Nanobody Edits Against a RelE/ParE Family Toxin

The target is a type II toxin-antitoxin system RelE/ParE family toxin from Chitinophagaceae.

Target sequence: MAHTIVITPFAHNDEYEAYTWYEEQRIGLGEELLKELETAYQKISNNPEHYSFIDERKELRDFLIHRFPYLVVYRINGNTVEIIAVHHGKKHPSKKHGDKK

Starting nanobody, numbered sequentially along the chain: QVQLQESGGGSVQAGGSLRLSCVASGSPFRFYRIDWYRQAPGKQRELVAGIRGSGSTKYGDFVKGRFTISRDNAKNTVYLQMDSLKPEDTAVYYCAAGPPLSPAGQYDYWGHGTQVTVSS

Co-folded model of the target and the binder:
């Protein structure tokens, strides 16, 4: 069954920044980004354990969305999928995730 | 920040029509999903209709065919056209804005509400 999606404040800000950037490039392009994100969230909601972990603690997963170079970072908490971040792919969250390290 | 202001409420006889407006100010209006909720005395809030920046819509089960949600992104406004009104539609109607892709029930901003009263 589908999991409930919860968007964290940090991920919400990521969506806003990505949307705004693409709207500045072409009116309507941010809407296309949101549509691809919606498709990604639906796929994650329906089968959240299908996609690979991105961390050593086995807590976070990512999903590359269609057309746009963005990764959805999420975790599963019971019947809820928490969307943690929506990153541009060039800022890959892998081993370089904590620049503070 | 987004601020939301509802208008267009009032009293009508059963069978009548009203058009509610929700005007947003602040952050890019087109980004947010805007939903209408209603709350009658002694009842919980219930989803009436929602619309995304793309124009995609959804409706609560009880609305089917009677209400139409639309948005005018140039005016930062979402409309709820309510036709064939019944006394049970009497409620305070609220608009709410939330993350564009969240399920209903996750909202960052709420308006103050506008009263709709339908008399028999």
């Amino acid at each position: 069954m589908a999991h409930t999606i919860v968007i964290t404040p940090f991920a919400h800000n990521d969506e806003y920044e990505a949307y705004t950037w693409y709207e500045e490039q072409r009116i309507g392009l941010g809407e296309e980004l949101l549509k691809e994100l919606e498709t990604a969230y639906q796929k994650i909601s329906n089968n959240p354990e299908h996609y690979s972990f991105i961390d050593e603690r086995k807590e976070l997963r990512d999903f590359l969305i269609h057309r746009f170079p963005y990764l959805v970072v999420y975790r599963i908490n019971g019947n809820t999928v928490e969307i943690i971040a929506v990153h541009h792919g060039k800022k890959h969250p892998s081993k370089k995730h904590g620049d503070k390290k | 920040q987004v601020q939301l202001q509802e208008s267009g409420g009032g009293s009508v006889q059963a069978g009548g029509s009203l058009r509610l407006s929700c005007v947003a100010s602040g952050s890019p209006f087109r980004f947010y999903r805007i939903d209408w909720y209603r709350q009658a005395p002694g009842k919980q809030r219930e989803l009436v209709a929602g619309i995304r920046g793309s124009g995609s819509t959804k409706y609560g089960d009880f609305v089917k065919g009677r209400f139409t949600i639309s948005r005018d992104n140039a005016k930062n406004t979402v409309y709820l056209q309510m036709d064939s009104l019944k006394p049970e539609d009497t409620a305070v109607y609220y608009c709410a804005a939330g993350p564009p892709l969240s399920p209903a029930g996750q909202y960052d901003y709420w308006g103050h509400g506008t009263q709709v009263t339908v008399s028999s």

All structures and changes in binding described here are computed predictions, and none has been checked by experiment.

1. What does P103T do in the binder's CDR3, where proline rests against I5 in a target strand? The calculation favors it, and it becomes the parent, the design that receives the next edits. T103 hydrogen bonds to the backbone of target I5, partly through its own backbone, and binder S102 bonds there too. Proline has no backbone NH to donate, so replacing it probably lets the loop pair with the strand.

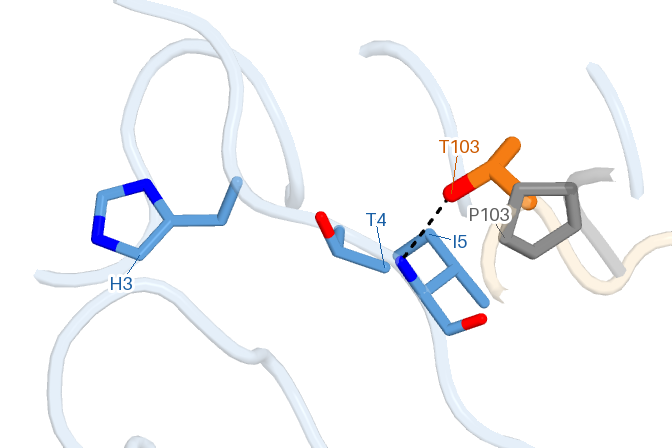
P103T near target H3, T4 and I5, with the old side chain in gray, the new one in orange and target residues in blue. The close-ups each come from a single predicted structure, whose polar contacts are dashed; a bond that most other predictions lack is treated as absent in the text.

2. Binder L101, in CDR3, lies against L37, E38 and Y41 of a target helix, so how does L101Q fare? It is expected to reduce affinity and is dropped. Q101 keeps E38 and Y41 but loses L37, although binder S54 and S56 gain hydrogen bonds to target E38. A polar amide is probably a poorer partner than leucine for this largely nonpolar patch.

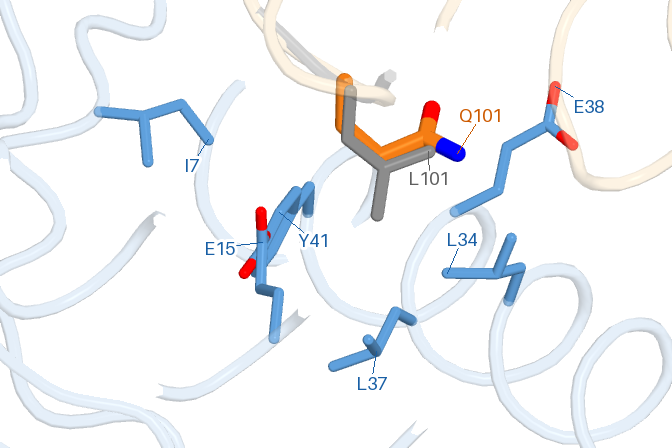
L101Q with target L37, E38, Y41 and nearby residues.

3. What follows from R30H+Y32L in CDR1, where the parent's R30 only grazes target Y19, E23, I27 and E31, and its Y32 grazes H12 and Y16? The pair is disfavored by the calculation, so the parent stays. H30 touches and hydrogen bonds to target Y19, while L32 only brushes H12, and binder D108 loses its hydrogen bond to H12. Weaker engagement of H12 may outweigh the gain, but the two edits cannot be judged separately.

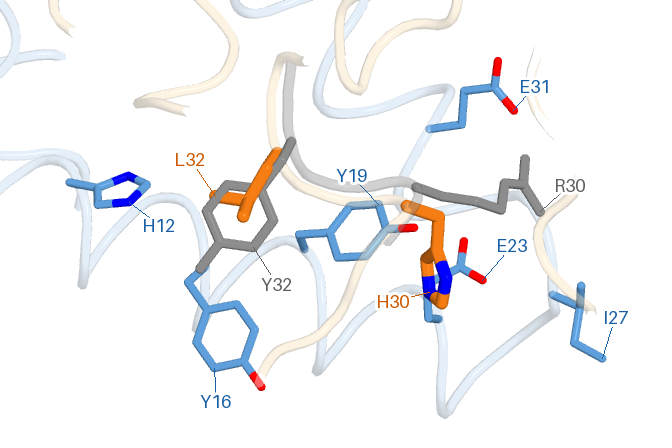
R30H+Y32L with target H12, Y16, Y19 and E23 among the residues drawn.

4. How does P28N+P99L compare, given that P28 in CDR1 touches target Y16 and P99 in CDR3 touches target I7 and H12? This variant is expected to enhance affinity and becomes the parent. N28 stays against Y16 and adds hydrogen bonds to target Y16 and T20. L99 keeps the proline's partners, and binder D108 settles against H12. The amide plausibly suits the two hydroxyl-bearing target residues, though either edit could account for the gain.

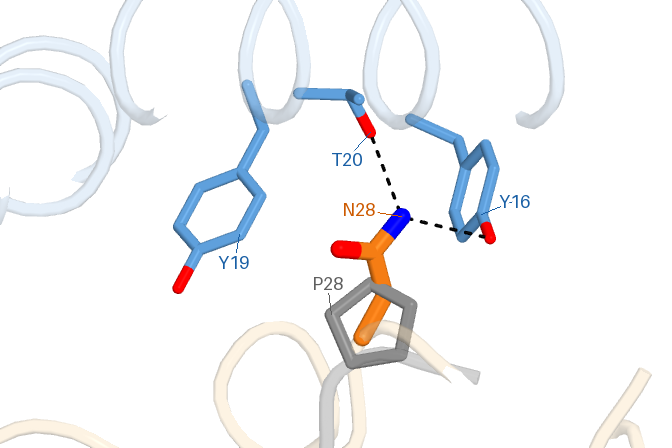
P28N beside target Y16, Y19 and T20.

5. What happens with P100K, which replaces a CDR3 proline lying against target L34? The calculation disfavors it, and the proline stays. K100 forms a salt bridge with target E31, but binder R30 and R52 lose theirs with E23 and E38, and binder A104 loses its backbone bond to target I5. The proline may hold the loop in a useful shape, which a new charge pair does not make up for.

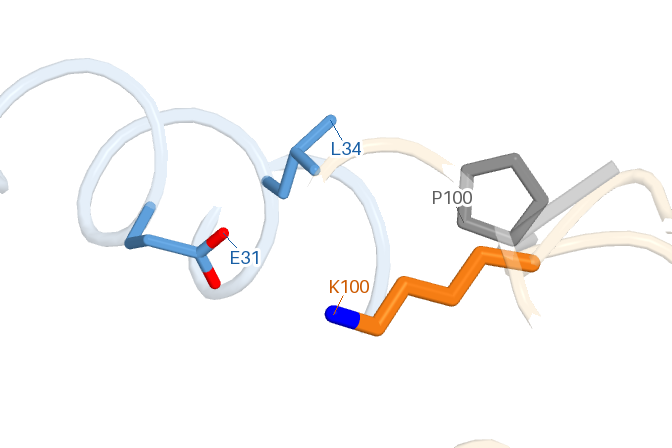
P100K beside target E31 and L34.

6. In CDR1, S27 skims target Y16 and R30 forms a salt bridge with target E23; what does S27Y+R30Y bring? A large drop in affinity is predicted, and the pair is discarded. The variant cannot be placed reliably on the target, so there are no new contacts to read. Two added rings may crowd this loop, but that is conjecture.

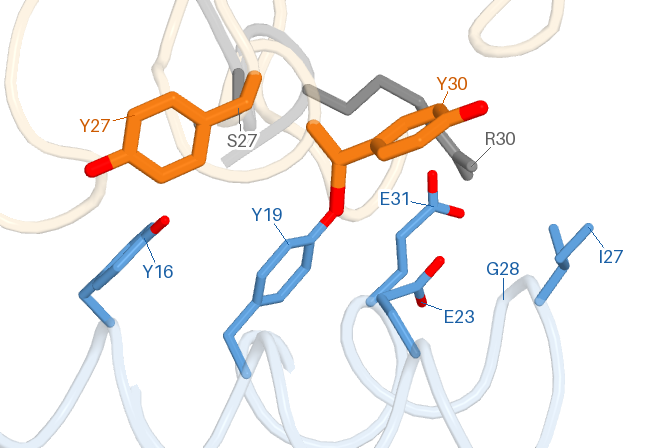
S27Y+R30Y with target Y16, Y19, E23 and nearby residues.

7. Binder T103 touches target I5 and hydrogen bonds to its backbone, so what is the effect of T103D? Affinity is expected to fall, and threonine is retained. D103 makes the same kinds of contact, but its binder neighbors suffer: S102 and A104 lose their bonds to I5, and Q106 leaves target V6. A charged side chain here seems to unsettle the wider pairing with the strand.

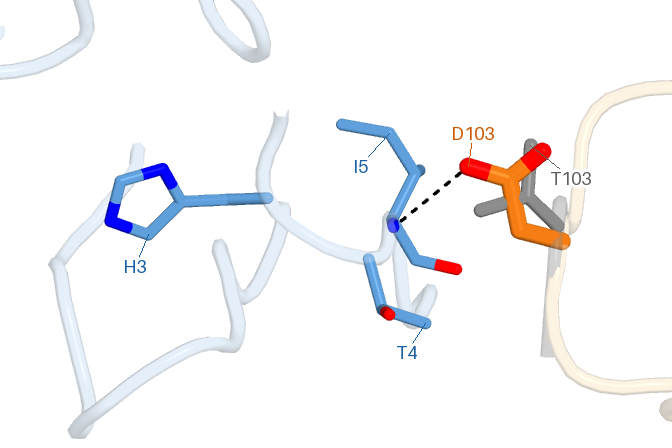
T103D alongside target H3, T4 and I5.

8. How does S102K play out in CDR3, where serine hydrogen bonds to the backbone of target I5? It is strongly disfavored by the calculation and goes no further. No dependable bound arrangement emerges. The position probably needs a small, neutral side chain that can sit close to the strand, and lysine is long and charged.

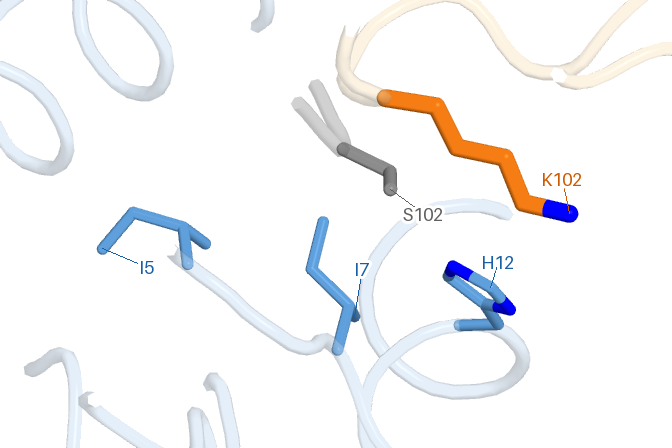
S102K with target I5, I7 and H12.

9. What about S54N in CDR2, where the parent's serine has only a glancing contact with target E31? Predicted affinity is essentially unchanged, and the parent is kept. N54 is just as loosely engaged with E31, although binder A104 loses its backbone bond to target I5. This position appears peripheral enough to accept either small polar residue.

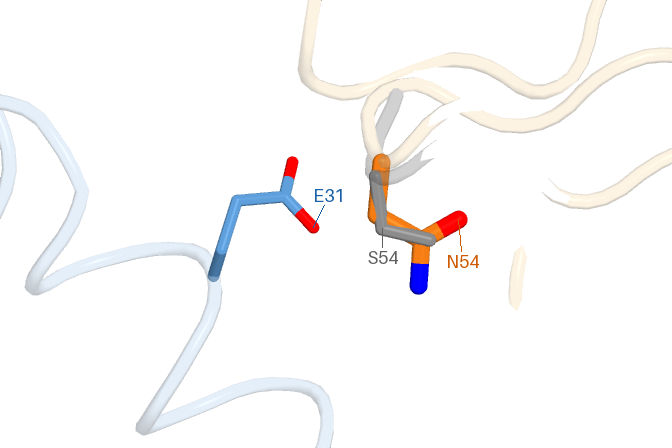
S54N near target E31.

10. What comes of R30D+F31Y in CDR1, where R30 pairs with target E23 and F31 nestles among target H12, E15, Y16, Y19 and L34? The edits are expected to reduce affinity sharply, and neither is kept. D30 loses the salt bridge and only skims Y19, while Y31 loses H12 and E15. Binder N28 and S102 also give up hydrogen bonds to target T20 and I5. An acid near E23 and an extra hydroxyl in a snug site are both plausible causes.

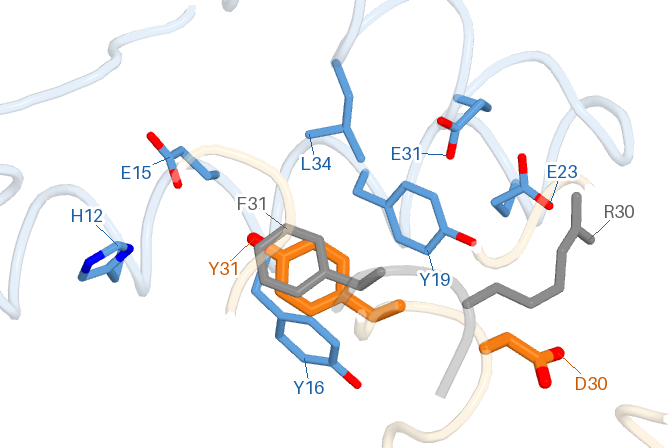
R30D+F31Y with target H12, E15, Y16, Y19, E23, E31 and L34.

11. How does the design respond to R30S+D108P, given R30's salt bridge with target E23 and the contact and hydrogen bond that D108, in CDR3, makes with target H12? The calculation favors the pair, making this the new parent. S30 hydrogen bonds to target Y19, with backbone participation, and P108 rests against H12. Binder Y32 now hydrogen bonds to H12 and touches Y16, N28's bond to Y16 switches to one involving backbone, and F31 leaves H12. CDR1 seems to reseat on the helix, though neither edit can be credited alone. The E23 salt bridge is evidently dispensable here.

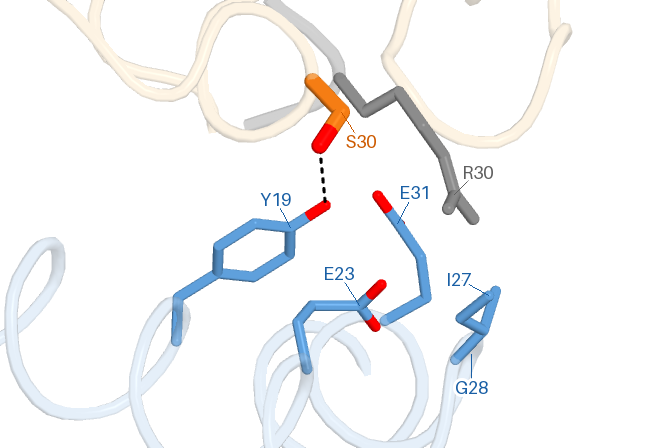
R30S with target Y19, E23 and nearby residues.

12. Binder F31 now touches target E15, Y16, Y19 and L34, and S102 bonds to the backbone of target I5; where does F31R+S102D lead? The calculation strongly disfavors it, leaving the parent in place. The predicted complex is too uncertain to interpret. Both edits put charge where a neutral residue fits closely, so either could be responsible.

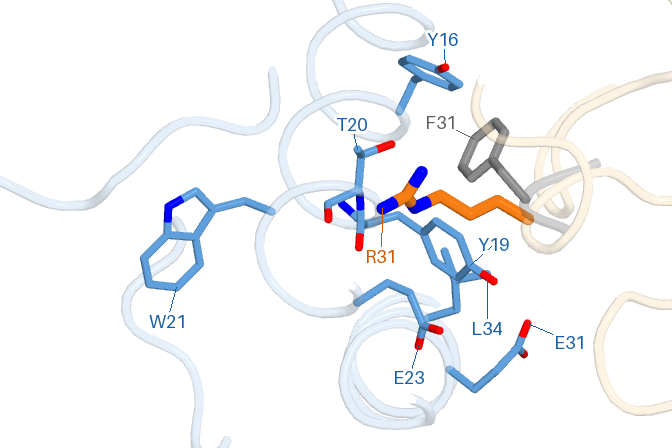
F31R, with the variant laid onto the earlier design's pose, near target Y16, Y19 and L34.

13. What is the result of Y32R+G53S, when binder Y32 lies against target H12 and Y16 and hydrogen bonds to H12, while G53 in CDR2 just brushes target E31? Much weaker binding is expected, and both edits are set aside. The variant finds no trustworthy position on the target. Losing the tyrosine is a plausible cause, but a side chain added at position 53 could also interfere.

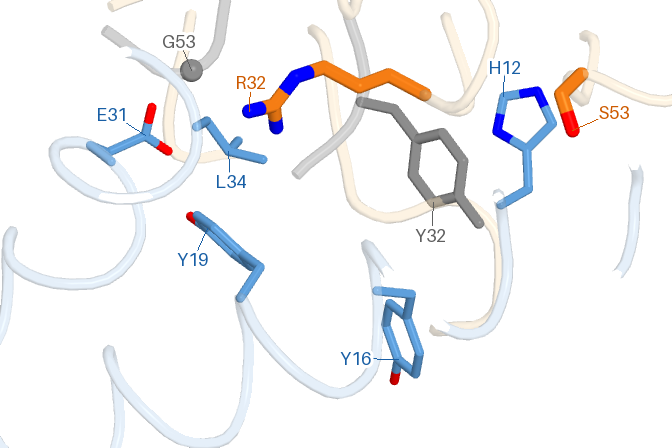
Y32R+G53S with target H12, Y16, E31 and nearby residues.

14. How does Y32M+Q106Y perform, replacing that same tyrosine along with a CDR3 glutamine that touches target V6 and I7 and bonds to the I7 backbone? It is heavily disfavored by the calculation and is not carried forward. The model offers no credible binding arrangement. Methionine lacks tyrosine's ring and hydroxyl, and Y106 lacks glutamine's amide, so the edits may disturb the helix contacts, the strand contacts or both.

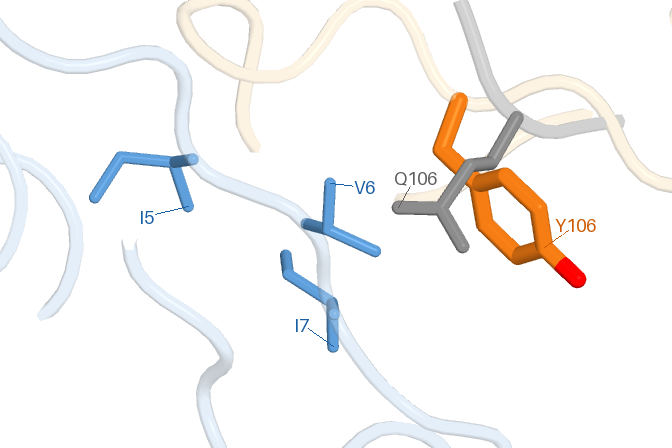
Q106Y beside target I5, V6 and I7.

15. What does Y32T do on its own to the binder position that meets target H12 and Y16? It is expected to reduce affinity greatly, so Y32 stays. The complex cannot be modelled with confidence. This single edit shows that the parent's predicted binding depends on Y32. Threonine has a hydroxyl too, but probably lacks the reach and flat surface to engage both target rings.

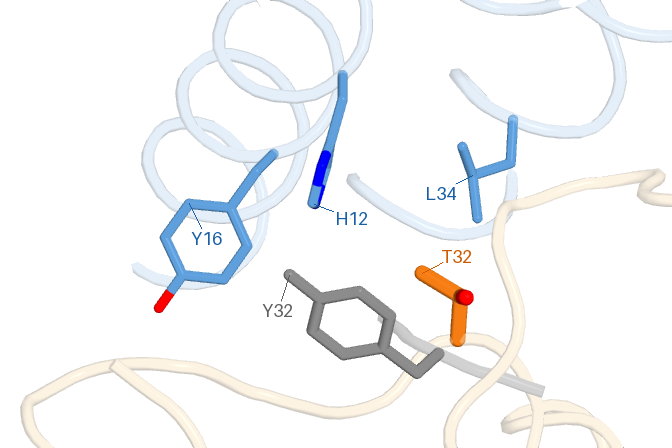
Y32T, with the variant laid onto the earlier design's pose, near target H12, Y16 and L34.

16. With binder Y32 engaging target H12 and Y16, and Y109 in CDR3 also touching H12, how does Y32N+Y109F turn out? The calculation disfavors it by a wide margin, and the parent stands. Neither new residue keeps a stable hold on the target. Binder P108 also leaves H12, and N28 loses its backbone bond to Y16. The cluster around H12 appears to loosen, consistent with a need for Y32, while the effect of Y109F alone remains unknown.

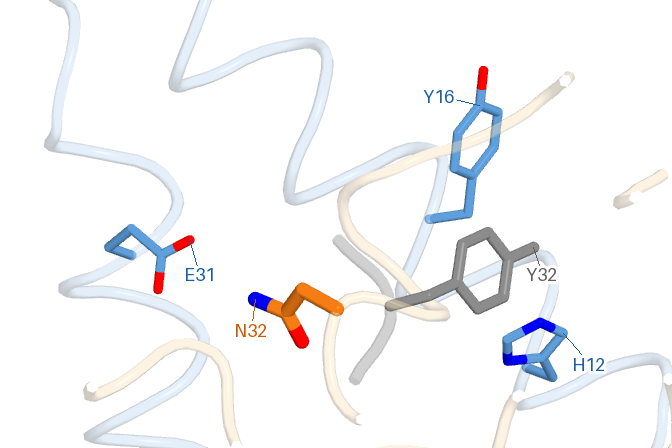
Y32N with target H12, Y16 and E31.

17. What does L99I+L101H mean for CDR3, where L99 touches target I7 and H12 and L101 touches target L37, E38 and Y41? A steep loss of affinity is predicted, and both leucines are retained. I99 and H101 keep all those partners, and H101 also touches target L34 and hydrogen bonds to its backbone. The contacts do not explain the result. As with glutamine, a polar residue at 101 may suit the patch poorly, but I99 could contribute.

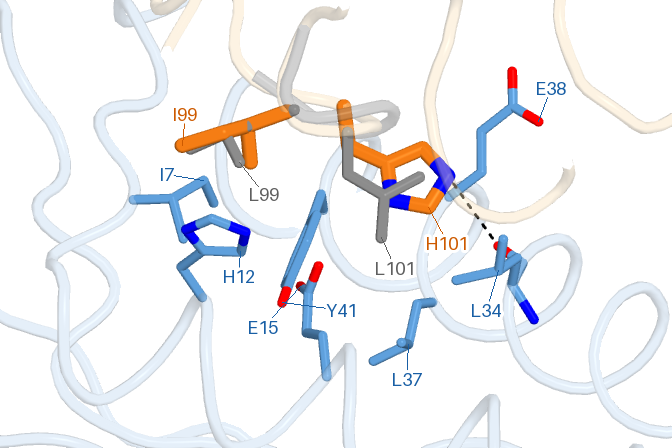
L99I+L101H with target I7, H12, L34, L37, E38 and Y41 among the residues drawn.

18. What happens under F31W+S54Y, where binder F31 sits among target E15, Y16, Y19 and L34 and S54 grazes target E31? The variant is strongly disfavored by the calculation, and the parent is unchanged. W31 adds contact with target H12, and Y54 still only grazes E31. Binder Y32 loses its hydrogen bond to H12, while N28 and S30 lose their backbone bonds to Y16 and Y19, although N28 bonds to Y16 in another way. The larger ring at 31 may displace its neighbors, but its effect is not separated from that of S54Y.

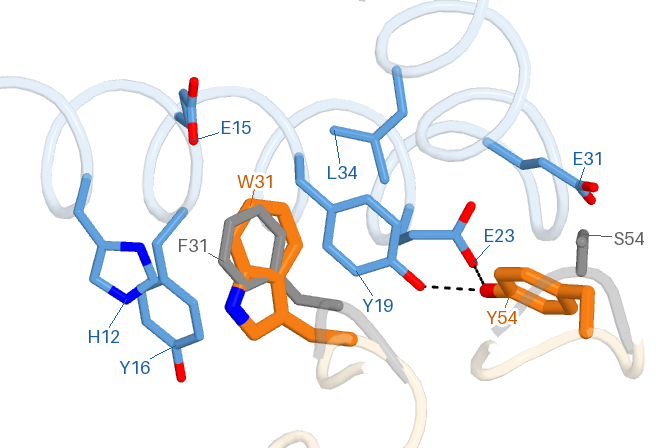
F31W+S54Y with target H12, E15, Y16, Y19, E31 and nearby residues.

The best design overall is variant 11, which carries P28N+R30S+P99L+P103T+D108P. Its interface is modelled with confidence, and the calculation favors it strongly over the starting nanobody.

Final sequence: QVQLQESGGGSVQAGGSLRLSCVASGSNFSFYRIDWYRQAPGKQRELVAGIRGSGSTKYGDFVKGRFTISRDNAKNTVYLQMDSLKPEDTAVYYCAAGLPLSTAGQYPYWGHGTQVTVSS

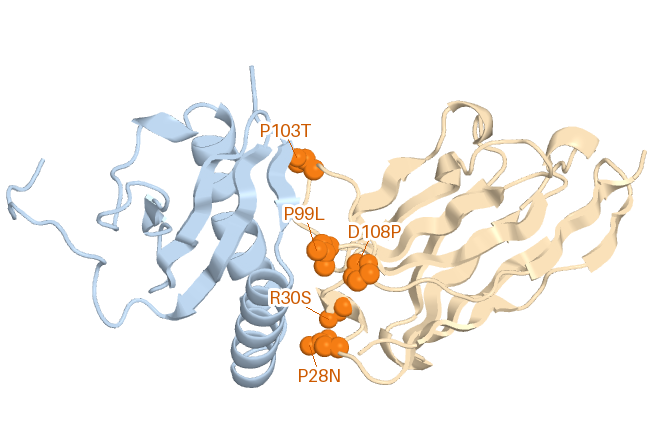
The whole final complex, with the target in pale blue, the binder in pale orange and side chains that differ from the start as orange spheres.

The predictions favor a binder that holds both the target's strand at I5 to I7 and the adjoining helices. Along the strand, they favor hydrogen bonds to the target backbone from binder S102, T103, A104 and Q106. That calls for a small, neutral residue at 102 and one with a free backbone NH, such as threonine, at 103. Charge is disfavored at both.

On the helix running from target H12 to T20, the predictions favor compact polar residues at binder 28 and 30, phenylalanine at 31 and tyrosine at 32. Binder L99, P108 and Y109 join Y32 around target H12. Leucine is preferred at binder 101, against target L37, E38 and Y41, and proline is preferred to lysine at 100. Several of these preferences come from paired edits, so the firmest evidence concerns positions 32 and 100 to 103.

The calculations argue against replacing Y32, putting polar residues at 101 or, less certainly, enlarging or charging position 31. They also caution against pursuing a new salt bridge or extra contact at the expense of the hydrogen bonds that seat CDR1 on the helix and CDR3 on the strand.